# Reshaping a minibinder for PdxT, one mutation at a time

The target is the bacterial pyridoxal 5'-phosphate synthase subunit PdxT.

Target sequence: MKAGVLALQGDFREHAAVLADLGAAPIEVRTPEDLVRVECLVIPGGESTTISKLARSAGLVEPIRERALAGMPMLGTCAGMIVMAARIEGLDPPLGLVDITVRRNAYGRQVDSFEADVDVEGVDHPVRAVFIRAPMVDQIGPQVRVLAEHEGHPVVLEQGSLVVASFHPELVGETRLHDYVLRKV

Starting binder sequence: QSLAERMEELIAAYERSKGYLSDEEKEEMEEIVAYFEEMLKHEDQWDEDTMDMAALLVYKGRRILGI

The two are predicted to dock like this:
Amino acid sequence: MKAGVLALQGDFREHAAVLADLGAAPIEVRTPEDLVRVECLVIPGGESTTISKLARSAGLVEPIRERALAGMPMLGTCAGMIVMAARIEGLDPPLGLVDITVRRNAYGRQVDSFEADVDVEGVDHPVRAVFIRAPMVDQIGPQVRVLAEHEGHPVVLEQGSLVVASFHPELVGETRLHDYVLRKV
Amino acid sequence: QSLAERMEELIAAYERSKGYLSDEEKEEMEEIVAYFEEMLKHEDQWDEDTMDMAALLVYKGRRILGI
Repeated sequence: MKAGVLALQGDFREHAAVLADLGAAPIEVRTPEDLVRVECLVIPGGESTTISKLARSAGLVEPIRERALAGMPMLGTCAGMIVMAARIEGLDPPLGLVDITVRRNAYGRQVDSFEADVDVEGVDHPVRAVFIRAPMVDQIGPQVRVLAEHEGHPVVLEQGSLVVASFHPELVGETRLHDYVLRKV
Repeated sequence: QSLAERMEELIAAYERSKGYLSDEEKEEMEEIVAYFEEMLKHEDQWDEDTMDMAALLVYKGRRILGI
């Protein structure tokens, strides 16, 4: 299975390693030609504004939107959730795919990271989650399902084939969320 | 070369060597982590992308260093 990782900025190498551990063939996506080769796409955590600007300058925004609307499975983690959201408080969303409103850096303590085990609907074992300046989900559209909460806040959400998480499973080699998304291919 | 770029190089070197950094490289990584930890205490002085990058690099560095 050819699994894409948007390799413009952020922790895309860690995501590629997780996909390889699952037996997928990871492909670093930097151009529309790279995107044609993949059956799913992961958007990593990192600097959401930088990822957005680089995706626009590489001509990737519309092709990614087209593939997503055609049913290509996607996973966005942390900054990837922000990039995929329909509404970002105070910013123009680059992809506008998942019908949620997010606020940057609103979940957990801004100085300290933390780890937790998160029970995700459709995953049969808790997912190890690393929270680093995680986005907060404020509003959720009627087609979005909450797959996991932590301390009463949505942290994994799904809209059809599109999955977003406010945390980083990839930083600790956690494979179960990626596996859930790969099963949608 | 920025400190973020240097930190990325040290992390990549650690990964390529499958878990090795020289004493000099470890010391350098410790200094970079300390710099970004100080930056993170002053969240109103930096934009969100800079703070997100700093937090991510601190997490990775501390994990490598075992601190």

Every structure and every outcome below is computed, not measured: the effect of each mutation is inferred from how a structure prediction model rates the resulting interface.

## 1. Tyrosine in place of Asp49

The first mutant puts tyrosine in place of Asp49, on the binder's helix 3, and it ranks far lower than the starting sequence, which therefore remains the working design. Before the mutation, Asp49 forms a salt bridge with the target's Arg104. It also hydrogen-bonds to the target's Thr49 and Thr50, and its side chain reaches the backbone of the target's Ser48, Thr49 and Thr50. Tyr49 keeps only contacts with the target's Glu47 and Thr50. The likely reason is the loss of a small, negatively charged side chain that suits both an arginine and a cluster of hydrogen-bonding groups. Asp49 does sit near the like-charged Glu47, but removing that strain does not make up for the loss.

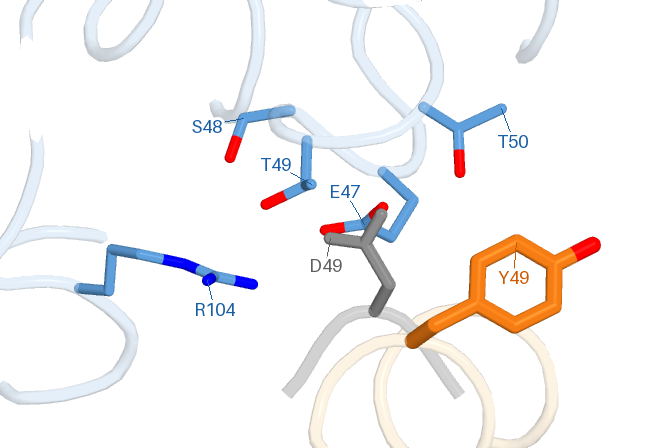
Tyrosine in place of Asp49, with the old side chain in gray, the new one in orange and the target's Glu47, Ser48, Thr49, Thr50 and Arg104 in blue. Here and below, any dashes link polar atoms that lie close in one sampled model; the text follows the consensus of the predictions, so the two can differ.

## 2. Arginine in place of Met53

Next comes arginine in place of Met53, one turn further along helix 3. The modelled interaction is essentially unchanged, so the mutation is not carried forward. Met53 rests against the target's Glu47; Arg53 stays against it and adds a salt bridge, as opposite charges should. Elsewhere, the binder's Glu48 gains a hydrogen bond to the target's Asn105, while Asp49 loses its hydrogen bond to the target's Thr49. That loss may offset some of the new charge pairing, though the contacts alone do not prove it.

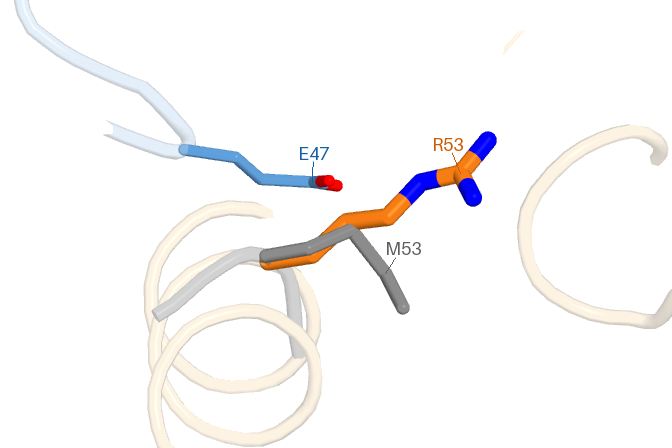
Arginine in place of Met53, shown beside the target's Glu47.

## 3. Isoleucine in place of Tyr59

With isoleucine in place of Tyr59, also on helix 3, predicted affinity is far lower, and the working design stays as it is. Tyr59 hydrogen-bonds to the target's Glu115 and lies against Val130, Ile132 and Leu171, a largely greasy patch. Ile59 touches only the target's Ser113 and Ile132. Isoleucine is hydrophobic too, so greasiness alone seems not to be enough; the smaller side chain, with no ring, probably fills less of the patch. Asp49 also loses its hydrogen bonds to the backbone of the target's Ser48 and Thr50, so the damage is not confined to position 59.

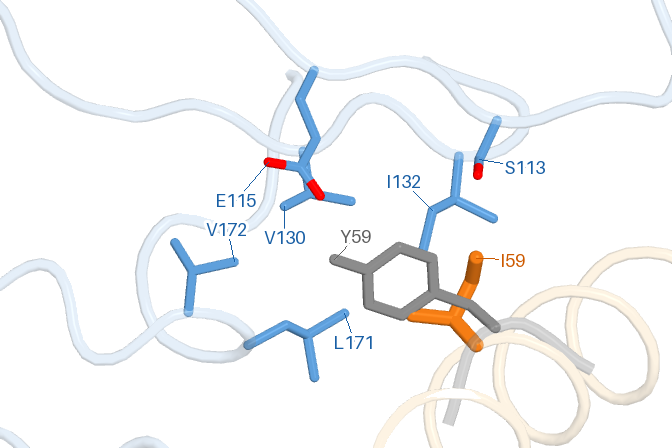
Isoleucine in place of Tyr59, with the target's Ser113, Glu115, Val130, Ile132, Leu171 and Val172.

## 4. Aspartate in place of Glu48

Aspartate in place of Glu48 gives a mutant that ranks level with the working design, which is kept. Glu48 lies against the target's Arg104 and forms a salt bridge with Arg133, and Asp48 does both as well. The two side chains carry the same negative charge and differ only in length, which probably explains why so little changes beside these two arginines.

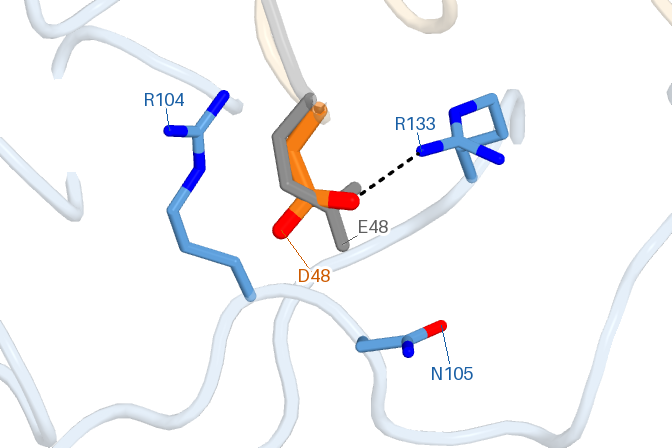
Aspartate in place of Glu48, with the target's Arg104, Asn105 and Arg133.

## 5. Lysine in place of Asp52

Here lysine replaces Asp52, reversing the charge at a helix 3 position. The modelled interaction gets stronger, and Lys52 becomes part of the working design. This is surprising at first, because Asp52 forms salt bridges with the target's Arg104 and Arg133, and both are given up. In exchange, the side chain of Lys52 hydrogen-bonds to the backbone of the target's Ile132 and to His168. Nearby, the binder's Glu43 picks up a salt bridge with Arg133, while Asp49 still pairs with Arg104. Neither arginine is left without an acidic partner, which may be why the exchange pays off.

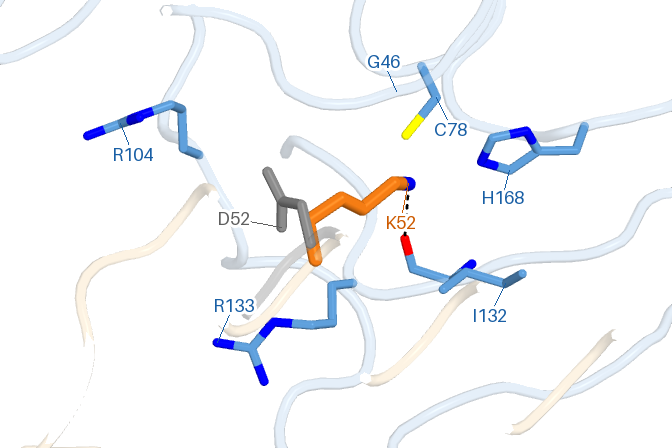
Lysine in place of Asp52, with the target's Gly46, Cys78, Arg104, Ile132, Arg133 and His168.

## 6. Phenylalanine in place of Tyr59

Position 59 returns, this time with phenylalanine in place of Tyr59. The mutant is predicted to bind about as well as the working design, and the tyrosine is retained. Phenylalanine is tyrosine without its hydroxyl group, so the hydrogen bond to the target's Glu115 disappears. The contacts with Val130, Ile132 and Leu171 all remain. Set beside the isoleucine mutant, this suggests that the aromatic ring matters more here than the hydrogen bond.

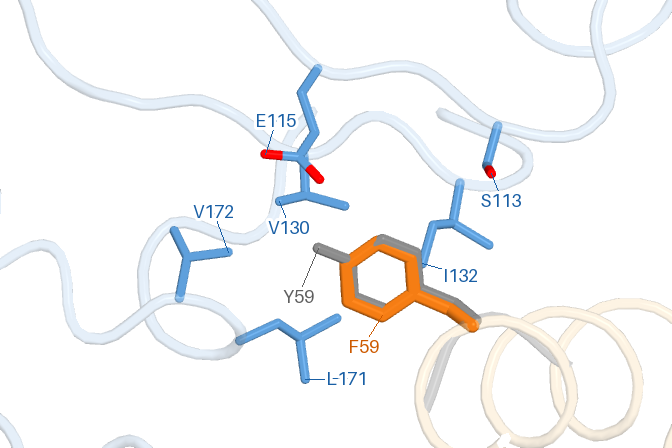
Phenylalanine in place of Tyr59, with the target's Ser113, Glu115, Val130, Ile132, Leu171 and Val172.

## 7. Phenylalanine in place of Leu40

Attention moves to helix 2, where phenylalanine in place of Leu40 ranks lower than the working design and is dropped. Leu40 rests against the target's Asp112, whereas Phe40 has no lasting contact with the target. The binder's Asp49 also loses its hydrogen bond to the target's Thr50, although Lys60 gains contact with Leu171. These changes are modest, and they do not clearly account for the result.

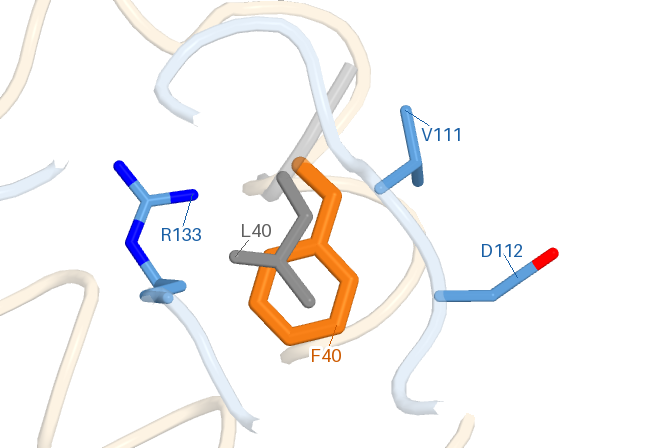
Phenylalanine in place of Leu40, with the target's Val111, Asp112 and Arg133.

## 8. Lysine in place of Leu40

Lysine in place of the same Leu40 leaves predicted affinity about where it was, and the working design does not change. Lys40, like Phe40, loses touch with the target's Asp112, so that lost contact cannot by itself explain the phenylalanine result. Other parts of the binder rearrange. Arg6 forms a salt bridge with Asp112, Glu31 forms one with the target's Arg13, and Tyr35 hydrogen-bonds to Glu47. Against that, Glu43 loses its salt bridge with Arg133, and Asp49 loses a hydrogen bond to the backbone of Thr50. Gains and losses may roughly cancel.

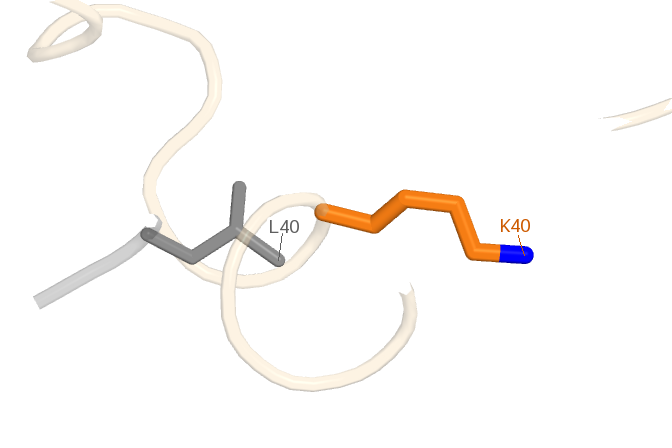
Lysine in place of Leu40, with the old binder laid onto the new pose and no target residue close enough to be drawn.

## 9. Asparagine in place of Tyr59

Asparagine in place of Tyr59 ranks far below the working design, so Tyr59 stays. Asn59 hydrogen-bonds to the target's Ser113 and still touches Ile132, but it no longer reaches Val130 or Leu171. A small polar side chain is a poor match for a greasy patch, which is the likely problem. The binder's Arg63 does gain a salt bridge with Glu115, yet this does not rescue the mutant.

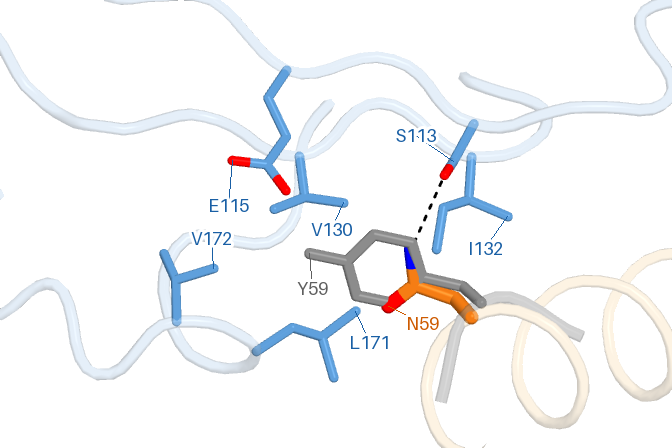
Asparagine in place of Tyr59, with the target's Ser113, Glu115, Val130, Ile132, Leu171 and Val172.

## 10. Arginine in place of Met53, now alongside Lys52

Arginine in place of Met53 is tried again, this time in a working design that carries Lys52. Now the mutant ranks higher, and Arg53 is carried forward. The local picture matches the earlier attempt: contact with the target's Glu47 is kept and a salt bridge is added. This time, however, no contact is lost elsewhere. The opposite charges suit each other in both backgrounds, but the contacts do not fully explain why the benefit appears only in this one.

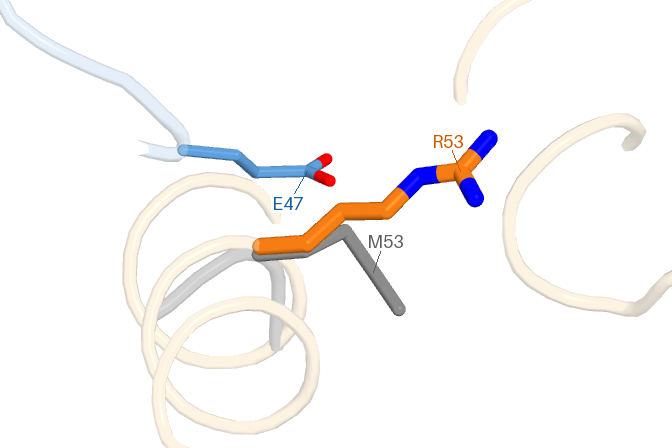
Arginine in place of Met53 in the design carrying Lys52, with the target's Glu47.

## 11. Isoleucine in place of Lys60

When isoleucine takes the place of Lys60 on helix 3, the modelled interaction becomes far weaker, and the lysine is kept. Lys60 forms salt bridges with two acidic target residues, Asp11 and Glu14. Ile60 touches Leu171 instead. Losing a positive charge that faces two negative ones is the probable cause, although Asp49 also trades its hydrogen bonds to Thr50, backbone included, for one to Thr49.

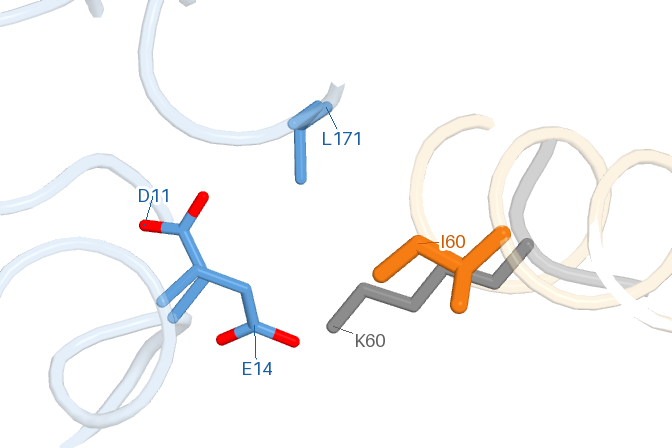
Isoleucine in place of Lys60, with the target's Asp11, Glu14 and Leu171.

## 12. Phenylalanine in place of Lys41

Phenylalanine in place of Lys41, on helix 2, ranks far lower, and the working design stands. Lys41 has no lasting contact with the target, so no lost partner explains the drop. For the mutant, the model does not settle on a trustworthy placement against the target, which means that its contacts cannot be interpreted.

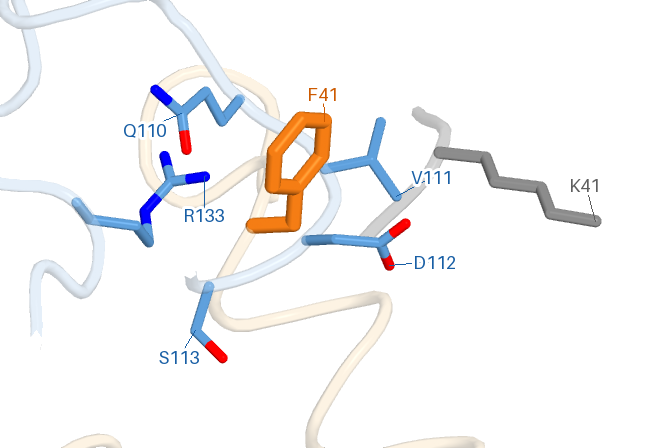
Phenylalanine in place of Lys41, with the mutant laid onto the earlier design's pose beside the target's Gln110, Val111, Asp112, Ser113 and Arg133.

## 13. Alanine in place of Glu9

On helix 1, alanine in place of Glu9 makes no real difference to the ranking, and the mutation is not adopted. Neither side chain has a lasting contact with the target. That fits the result: trimming a residue away from the interface removes nothing the target was using.

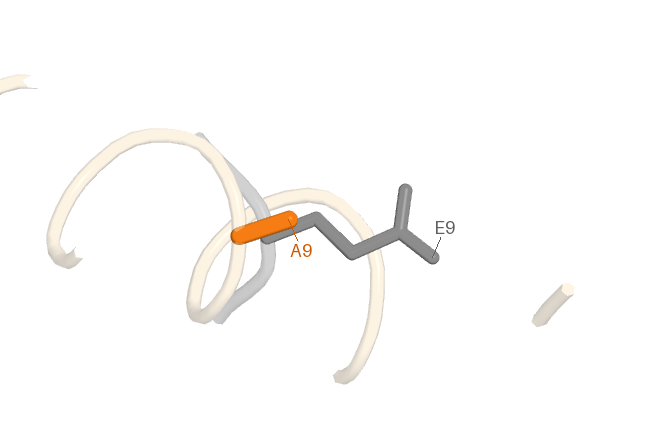
Alanine in place of Glu9, where no target residue is close enough to be drawn.

## 14. Threonine in place of Glu48

Threonine in place of Glu48 lowers predicted affinity, and the glutamate is retained. Glu48 touches the target's Arg104 and Asn105 and forms a salt bridge with Arg133; Thr48 keeps only the contact with Arg104. Aspartate, which preserved the negative charge, held its rank at this position, so the missing charge is the likely reason for the decline.

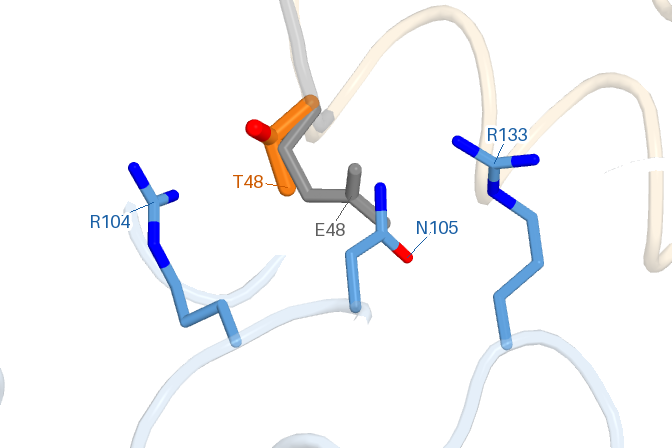
Threonine in place of Glu48, with the target's Arg104, Asn105 and Arg133.

## 15. Methionine in place of Leu40

Methionine in place of Leu40 ranks far lower, and the working design is unchanged. In that design Leu40 makes only marginal contact with the target's Arg133, and the model finds no reliable placement for the mutant. Leucine and methionine are both hydrophobic, so neither simple chemistry nor the contacts explain so large a drop.

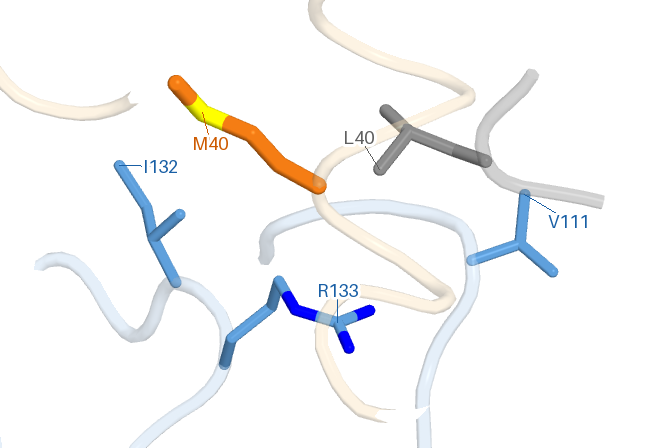
Methionine in place of Leu40, with the mutant laid onto the earlier design's pose beside the target's Val111, Ile132 and Arg133.

## The final design

The best-ranked design overall carries two mutations, lysine in place of Asp52 and arginine in place of Met53. It ranks higher than the starting sequence, and its interface is predicted with confidence.

Final binder sequence: QSLAERMEELIAAYERSKGYLSDEEKEEMEEIVAYFEEMLKHEDQWDEDTMKRAALLVYKGRRILGI

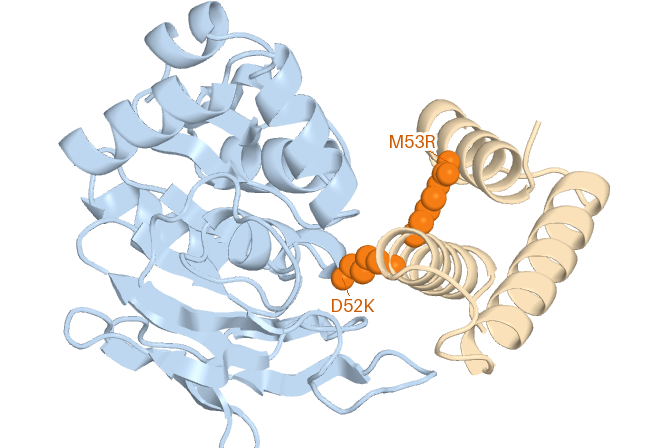
The whole final complex, with the target in pale blue, the binder in pale orange, and the side chains at positions 52 and 53 as orange spheres.

## What this target wants from a binder

The predictions place most of the interface on the binder's helix 3. They favor an acid at position 49, facing the target's Arg104 and the hydrogen-bonding stretch from Ser48 to Thr50; tyrosine, the one replacement tried, fares badly. At position 48 they favor a negative charge near Arg133, with glutamate and aspartate about equal and threonine worse. Position 59 calls for an aromatic ring against Val130, Ile132 and Leu171: tyrosine and phenylalanine rank alike, while isoleucine and asparagine fall far behind.

Positive charge suits position 60, near Asp11 and Glu14, and a hydrophobic replacement there is best avoided. Lysine is favored at position 52, where it can reach His168 and the backbone of Ile132. Arginine at position 53 pairs with Glu47, but its predicted benefit appears only alongside Lys52, so it is safer to treat the two as a combination than to assume that Arg53 helps everywhere.

Helix 2 calls for caution. Changes at positions 40 and 41 can lower the ranking sharply even though those residues touch the target little or not at all, and the contacts do not say why. Position 9, by contrast, appears to tolerate alanine.